Scientist: The target is YD repeat (two copies), from Actinomycetes.

Target sequence: MIDIAGMEGLDPVATFCGNCDCGCPQLFVDPAAPDERRVVLTDDFGQRVQMSVDQFSSLVADAKSGKLDGVLTP

Starting binder sequence: SPLSESEIKRRARELKTLLTQVMLAVERDERNGGSELSVSDYKRLLEKVTEAMERHKILALGLSNKKRARRITEQFKSAKRRIRRLIKKKEAQ

Folding the sequences together gives this model.
Amino acid sequence: MIDIAGMEGLDPVATFCGNCDCGCPQLFVDPAAPDERRVVLTDDFGQRVQMSVDQFSSLVADAKSGKLDGVLTP
Amino acid sequence: SPLSESEIKRRARELKTLLTQVMLAVERDERNGGSELSVSDYKRLLEKVTEAMERHKILALGLSNKKRARRITEQFKSAKRRIRRLIKKKEAQ
């Protein structure tokens, strides 16, 4: 937990390092955010993707079922 | 012994995590009408981001992907500009 201005900062739930030399994409869950912004995925370009837990659960389900395996091959 | 590139990457990642945490806190304050963080809080956030940026610049000397490292430094600079604007806005109220 990193202290920021007397507030507890959110720890990332996961960090996705590939060949990145710095700043790997990270996954955060922000319980104080509106439902549609609750899951946060960062990038290396100063942007973030925010989605609901339900939307993220679809990603997880597709990954577990093998639907996304085609993305892993050239 | 000198830091490995792997350890440099890990430390740089921690600094980027700090930047993300700061920006999420700032965005939450903005959504809540600016009621959660004081001018003093924003000034402390600006100090933390500034320190993190300077440490990242030093670590970046040991990173092979120089273009990506510079891109991350620009994100720190952008965050500092945003926080400075928010400080001015709060001080004018």

Colleague: All the structures and outcomes here are computed predictions, with no experimental check.

Scientist: Would the binder bind better or worse after T17S+M23Y+E27W?

Colleague: Worse, by prediction. In the parent, our best design so far, Thr17 hydrogen-bonds to target Gln26, while Glu27 forms a salt bridge with target Arg48, which binder Met23 only grazes. Tryptophan cannot replace that charge pair, but the variant has no reliably modelled placement, so the cause is uncertain.

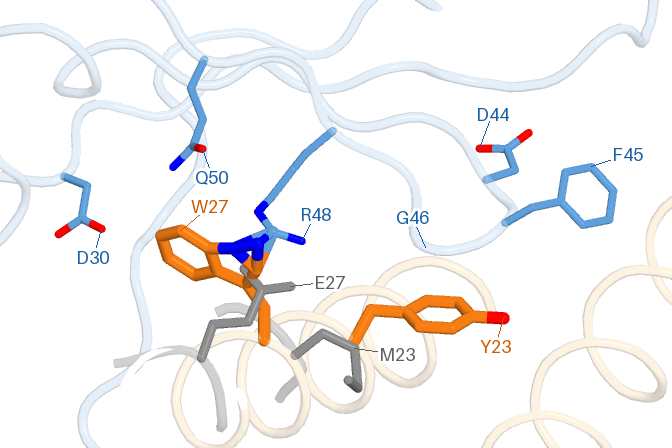
E27W and M23Y are shown with old side chains in gray, new ones in orange, and target residues, including Asp30, Arg48 and Gln50, in blue. Throughout, dashed lines are the polar contacts of just the one model drawn; the text goes by what most predictions agree on, which may be fewer bonds.

Scientist: Does K16Y+K48N+R68Y improve recognition of the target?

Colleague: No, predicted recognition worsens. The parent's Lys16 hydrogen-bonds to the backbone of target Asp43, its Arg68 pairs with target Asp44, and its Lys48 has no stable contact. The variant's position is unclear, but removing positive charges beside this acidic loop may hurt.

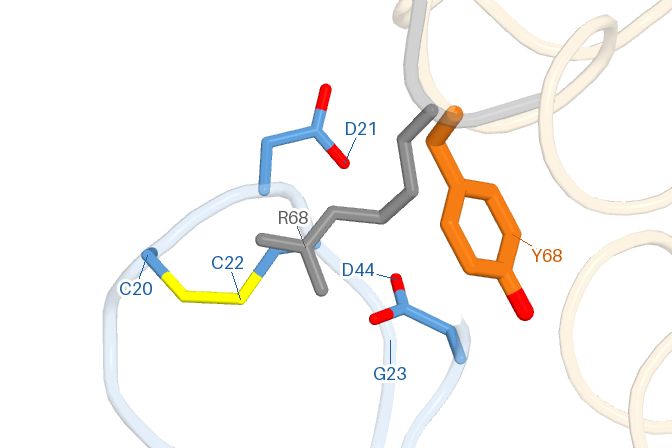
R68Y is shown with target Asp21, Cys22 and Asp44.

Scientist: True or false: T20I+R68Y+R71V binds less tightly than the parent.

Colleague: True, as modelled. The parent's Thr20 rests against target Phe28 and Thr42, while its Arg68 and Arg71 hold the target loop at Asp44 and Phe45. No dependable complex emerges. R68Y again accompanies a loss, though never on its own.

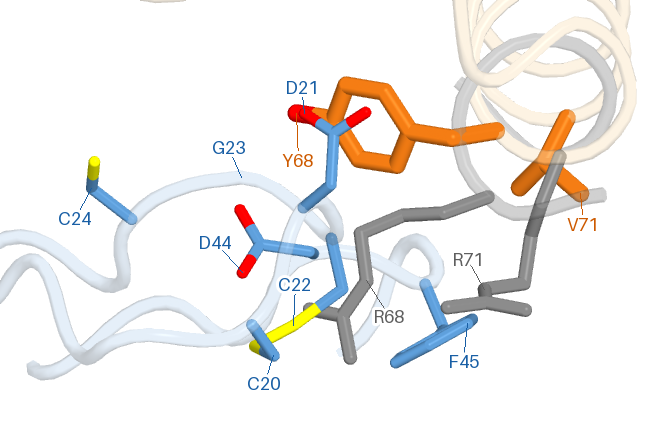
R68Y and R71V are shown with target Cys22, Asp44 and Phe45.

Scientist: Is the binder improved by T20D+L24I+E27D?

Colleague: It appears so, by a large predicted margin, and this becomes the parent. Binder Asp20 stays against target Phe28 and adds a hydrogen bond to target Thr42. Binder Ile24 reaches target Leu10 and Phe28 as well as Val40, which leucine already touched. Binder Asp27 keeps the bridge to target Arg48, and binder Arg28 gains bonds to target Asp30 and the Gly6 backbone. A closer fit against the target's strands may explain the gain, but no single mutation can take the credit.

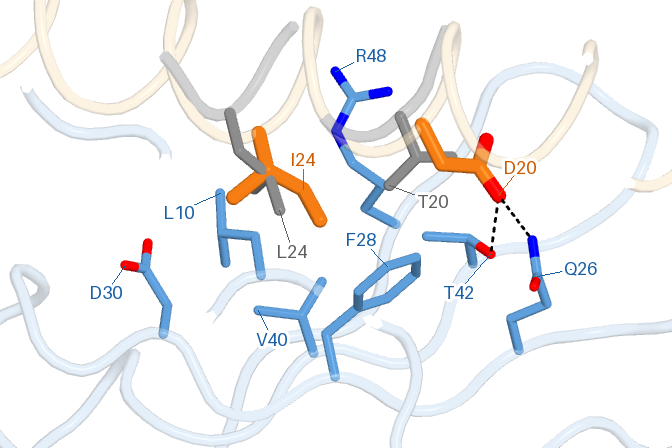
L24I and T20D are shown with target Leu10, Phe28, Val40 and Thr42.

Scientist: Is binding lower or higher after L18M+R31V+L37K?

Colleague: Neither; the prediction is essentially the same, so the parent stays. Binder position 18 trades target Ile2 for Ile4, binder Val31 removes a like charge beside target Arg37, and binder Lys37 pairs with target Glu8. Losses elsewhere, including binder Ile24's contact with target Leu10, may offset those gains.

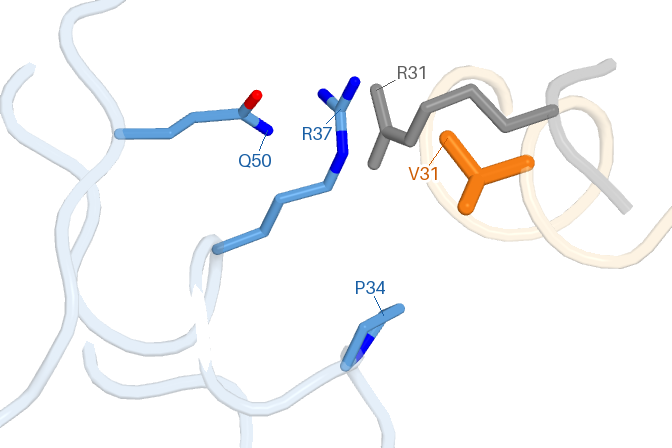
R31V is shown with target Pro34, Arg37 and Gln50.

Scientist: Is K9Q an upgrade?

Colleague: No, a large predicted downgrade. Lys9, in the binder's first helix, forms a salt bridge with target Asp21, which neutral glutamine hardly reaches. Contacts with target Gly6 and Ile4 also disappear, suggesting that this charge pair helps seat the whole binder.

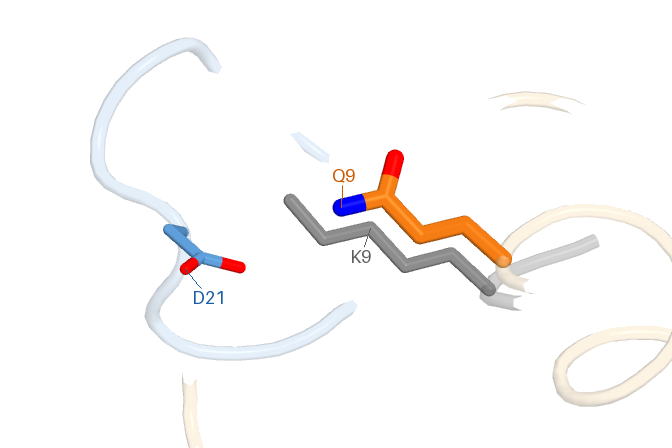
K9Q is shown with target Asp21.

Scientist: Would binding be better or worse after A25E?

Colleague: Far worse, the prediction says. Binder Ala25 sits against target Met7. The variant cannot be placed reliably, but a longer, charged side chain probably suits this close hydrophobic contact poorly.

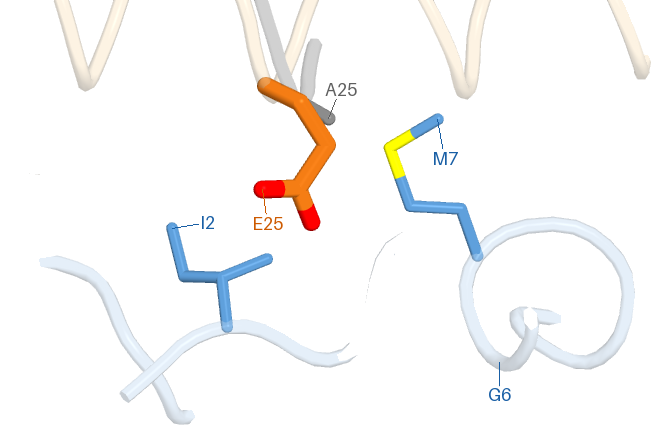
A25E is shown with target Ile2, Gly6 and Met7.

Scientist: Does Q21D give better recognition?

Colleague: No, computed recognition worsens sharply, with no settled binding arrangement. Binder Gln21 hydrogen-bonds to the backbone of target Leu10 and lies against target Leu10 and Phe28. Aspartate is shorter, cannot donate a hydrogen bond, and brings charge to a nonpolar patch, any of which could matter.

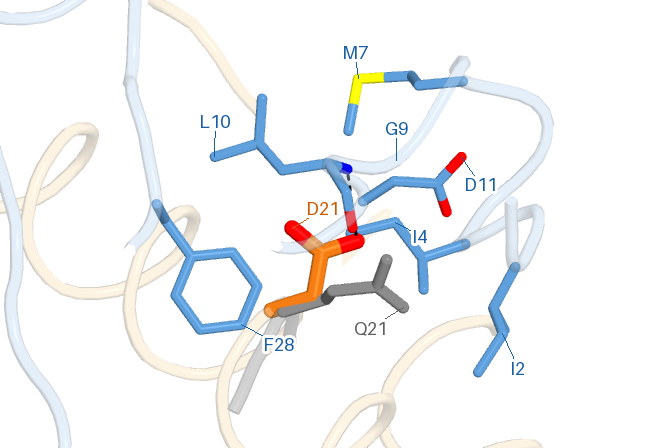
Q21D is shown with target Leu10, Asp11 and Phe28.

Scientist: True or false: D20I+R31E+R71S binds less tightly than the parent.

Colleague: True, much less tightly by prediction. Isoleucine cannot make binder Asp20's hydrogen bond to target Thr42, and serine lacks binder Arg71's reach toward target Asp44 and Phe45. Binder Glu31 might attract target Arg37, but without a trustworthy complex these remain guesses.

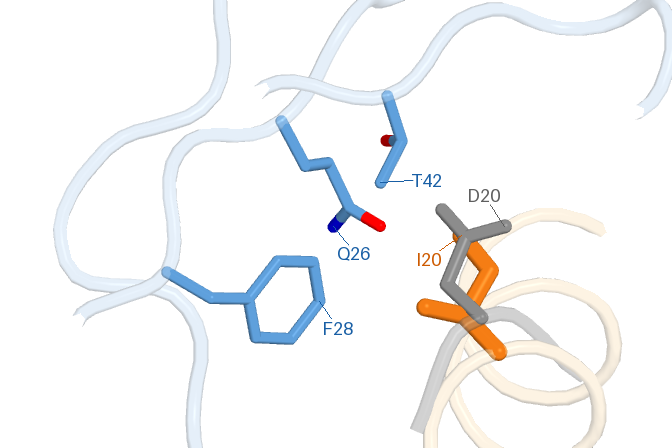
D20I is shown with target Gln26, Phe28 and Thr42.

Scientist: Is the binder improved by I24L+L45E+Q75M?

Colleague: It appears not; predicted binding worsens greatly, and the placement is uncertain. The parent's Ile24 covers target Leu10, Phe28 and Val40, and its Gln75 bonds to the target backbone at Asp44 and Gly46. Its Leu45, in the second helix, meets target Ile2 and Ile4, where a charge may be unwelcome, though the effects cannot be separated.

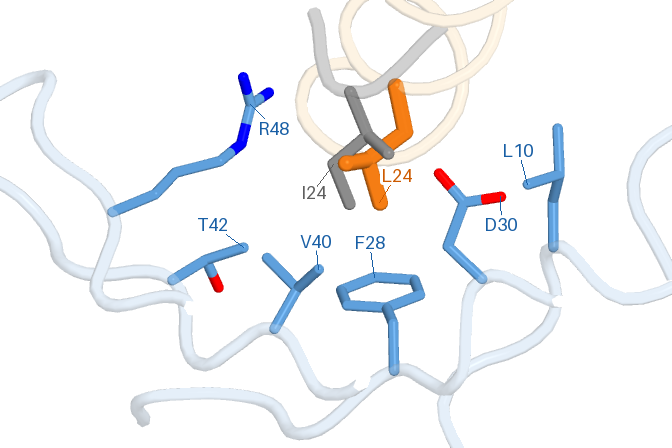
I24L is shown with target Leu10, Phe28 and Val40.

Scientist: Is binding lower or higher after Q21K+I24L+A25Q?

Colleague: Much lower, as computed. Binder Lys21 keeps the backbone bond to target Leu10 and adds a salt bridge to target Asp11, while binder Gln25 touches target Ile4 and Met7. However, binder Leu24 loses target Leu10 and Phe28, and binder Asp20 loses its bond to target Thr42. The new bridge apparently cannot compensate for a disturbed central fit.

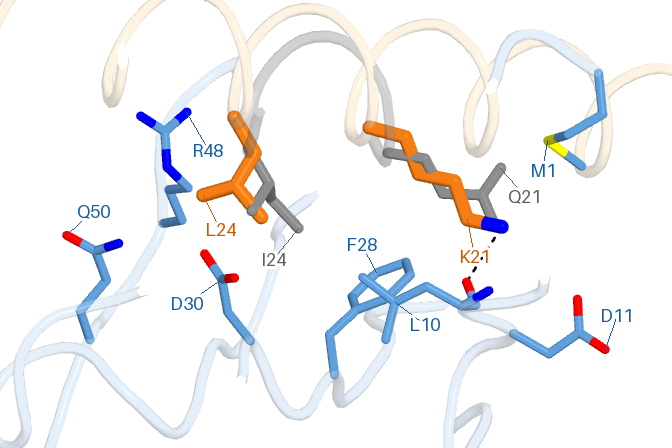
Q21K and I24L are shown with target Leu10, Asp11, Phe28 and Arg48.

Scientist: Is Q21W+R44L+Q75G an upgrade?

Colleague: No, a steep downgrade is expected. Binder Trp21 spreads along the target loop from Ile4 to Leu10, but its backbone hydrogen bond shifts from target Leu10 to Glu8. Binder Leu44 gives up a salt bridge with target Asp3, and binder Gly75 makes no lasting contact. Extra aromatic surface seems not to repay these losses.

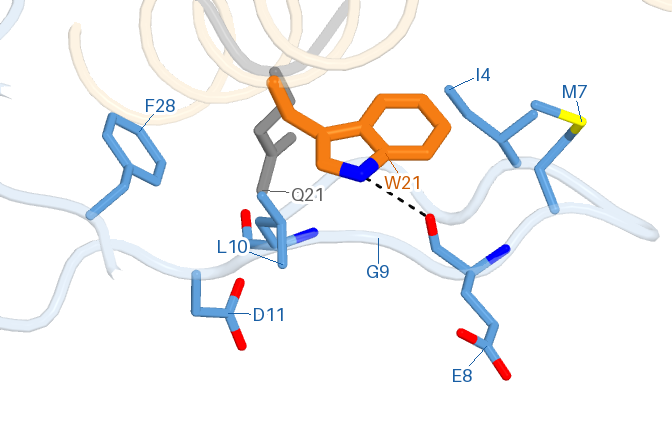
Q21W is shown with target Met7, Glu8 and Leu10.

Scientist: Would the binder do better or worse with I24V+A25M+R28V?

Colleague: Far worse, by prediction, with no clear docking position. Binder Val24 offers less surface to the patch around target Phe28, and binder Met25 may crowd target Met7. Valine also cannot reproduce binder Arg28's bonds to target Asp30 and Gly6. Any of these could contribute.

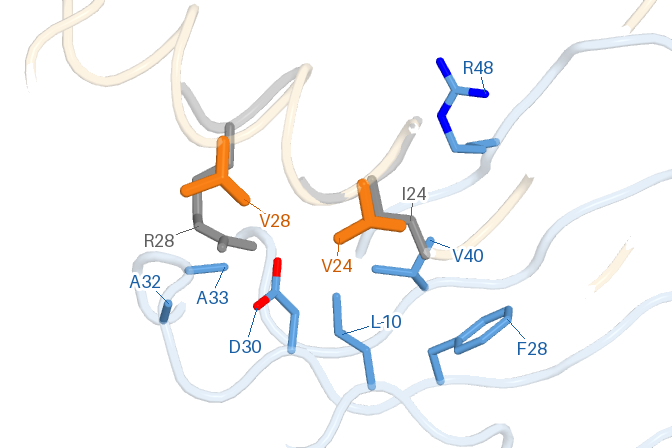
I24V and R28V are laid onto the parent's pose, with target Phe28, Asp30, Ala32 and Val40.

Scientist: Does L18I+D41M+I72R improve recognition?

Colleague: No, modelled recognition is about the same, and the parent stays. Binder Ile18 loses target Ile2, and binder Met41 exchanges target Ile4 for a glancing contact with Ala5. Binder Arg72 now pairs with target Asp44, while binder Arg68 switches from that residue to target Asp21. The gains and losses may simply balance.

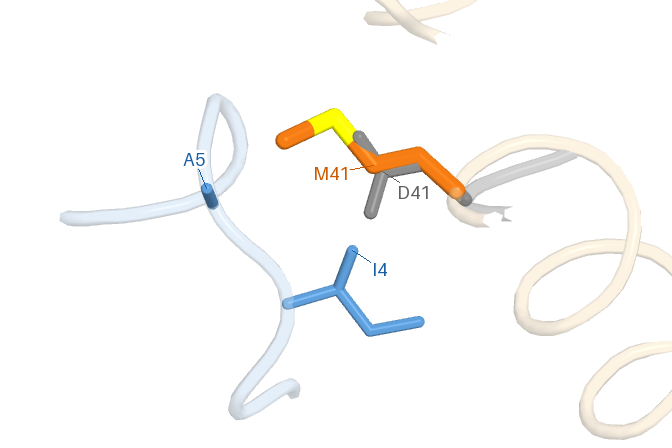
D41M is shown with target Ile4 and Ala5.

Scientist: True or false: T17F binds less tightly than the parent.

Colleague: True, and the predicted drop is large. Binder Thr17 touches target Pro12 and hydrogen-bonds to target Gln26. Phenylalanine lies against target Cys24 and Gln26 without that bond, and the binder's third helix loses contacts at target Gly23 and Asp44. The site seems to suit threonine's compact shape and hydroxyl.

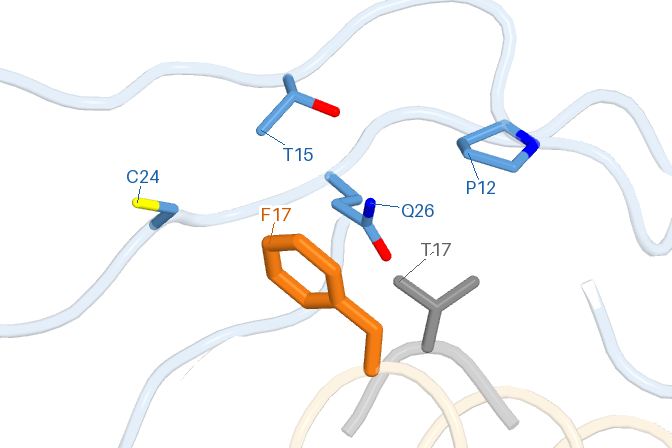
T17F is shown with target Pro12, Cys24 and Gln26.

Scientist: Is the binder improved by R31K?

Colleague: It appears not; the prediction hardly changes, so arginine stays. Binder Lys31 gains a hydrogen bond to target Gln50 but still puts positive charge beside target Arg37, so the chemistry is much the same.

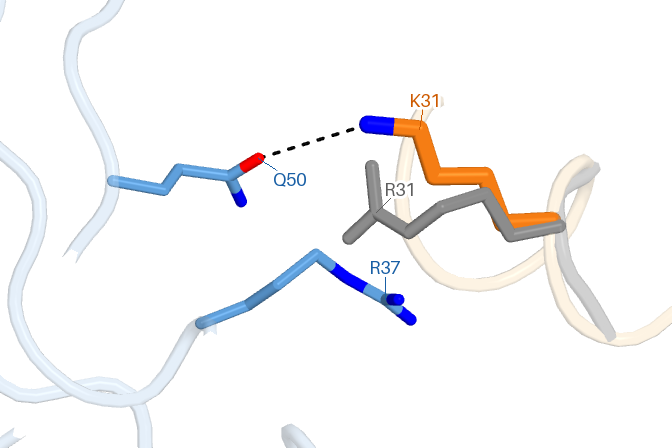
R31K is shown with target Arg37 and Gln50.

Scientist: Is binding lower or higher after L18I+I24F+A25F?

Colleague: Far lower, as predicted. Binder Ile18 only brushes target Ile2, binder Phe24 adds target Arg48 to its contacts, and binder Phe25 spreads across target Ile2, Ile4, Met7 and Gly9. Meanwhile binder Asp20 loses target Phe28, and binder Arg28 loses its bond to target Gly6. Since L18I also occurs in a neutral variant, the bulky rings are the likelier cause.

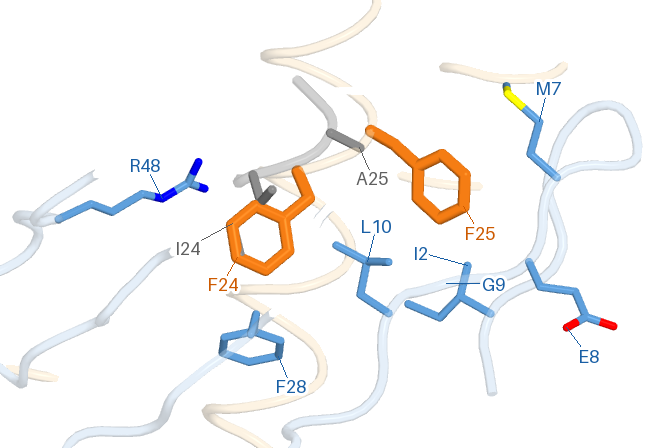
I24F and A25F are shown with target Met7, Leu10, Phe28 and Arg48.

Scientist: Is Q75L an upgrade?

Colleague: Yes, a predicted upgrade, and it is carried forward. In the binder's third helix, Gln75 touches target Phe45 and bonds to the target backbone at Asp44 and Gly46. Leucine instead rests against those last two residues, and binder Lys16 gains a salt bridge with target Asp44. Perhaps the old hydrogen bonds offer little over bonds to water, making a nonpolar fit more useful.

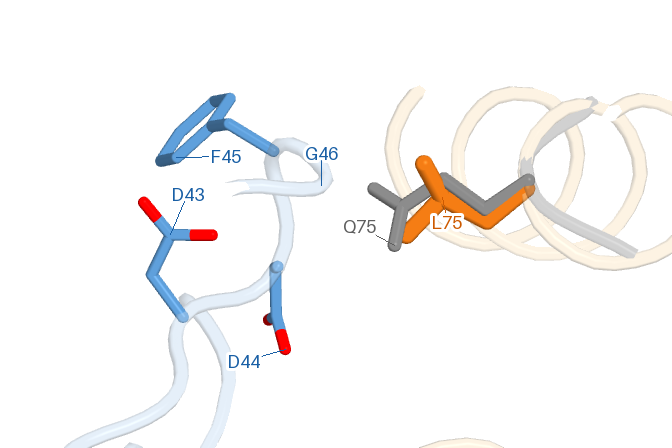
Q75L is shown with target Asp44, Phe45 and Gly46.

Scientist: Which design is best overall?

Colleague: The one carrying T20D+L24I+E27D+Q75L, predicted to bind far better than the start, with a confidently modelled interface.

Final sequence: SPLSESEIKRRARELKTLLDQVMIAVDRDERNGGSELSVSDYKRLLEKVTEAMERHKILALGLSNKKRARRITELFKSAKRRIRRLIKKKEAQ

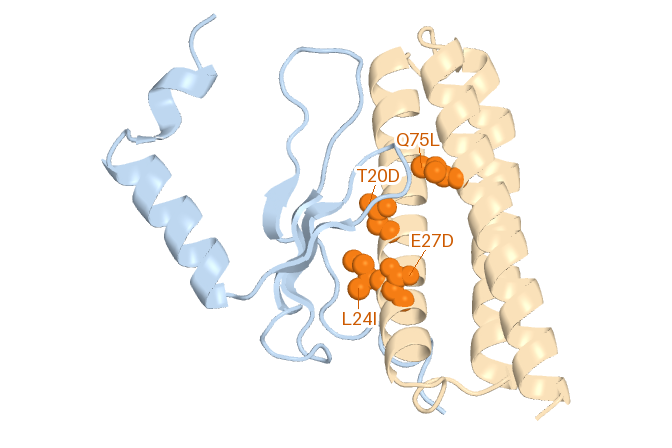
The final complex shows the target in pale blue and the binder in pale orange, with side chains that differ from the start as orange spheres.

Scientist: What does this target want from a binder?

Colleague: The predictions favor a first helix that fits closely across the target's strands and nearby loops. Single mutations support binder Lys9 for its charge at target Asp21, binder Thr17 and Gln21 for hydrogen bonds to target Gln26 and Leu10, and small binder Ala25 against target Met7. Binder Asp20, Ile24 and Asp27 are supported as a group, supplying a hydrogen bond to target Thr42, branched hydrophobic cover around target Phe28, and a negative partner for target Arg48.

With less direct evidence, they favor keeping binder Arg28 near target Asp30, binder Lys16 and Arg68 near target Asp44, and hydrophobic binder Leu45 against target Ile4. Binder position 75 prefers leucine to glutamine, while positions 18 and 31 tolerate some change. The predictions argue against neutralizing binder Lys9, putting acids at positions 21 or 25, or adding bulk at 17 and probably at 21, 24 and 25, where new contacts tend to come at the expense of the existing fit.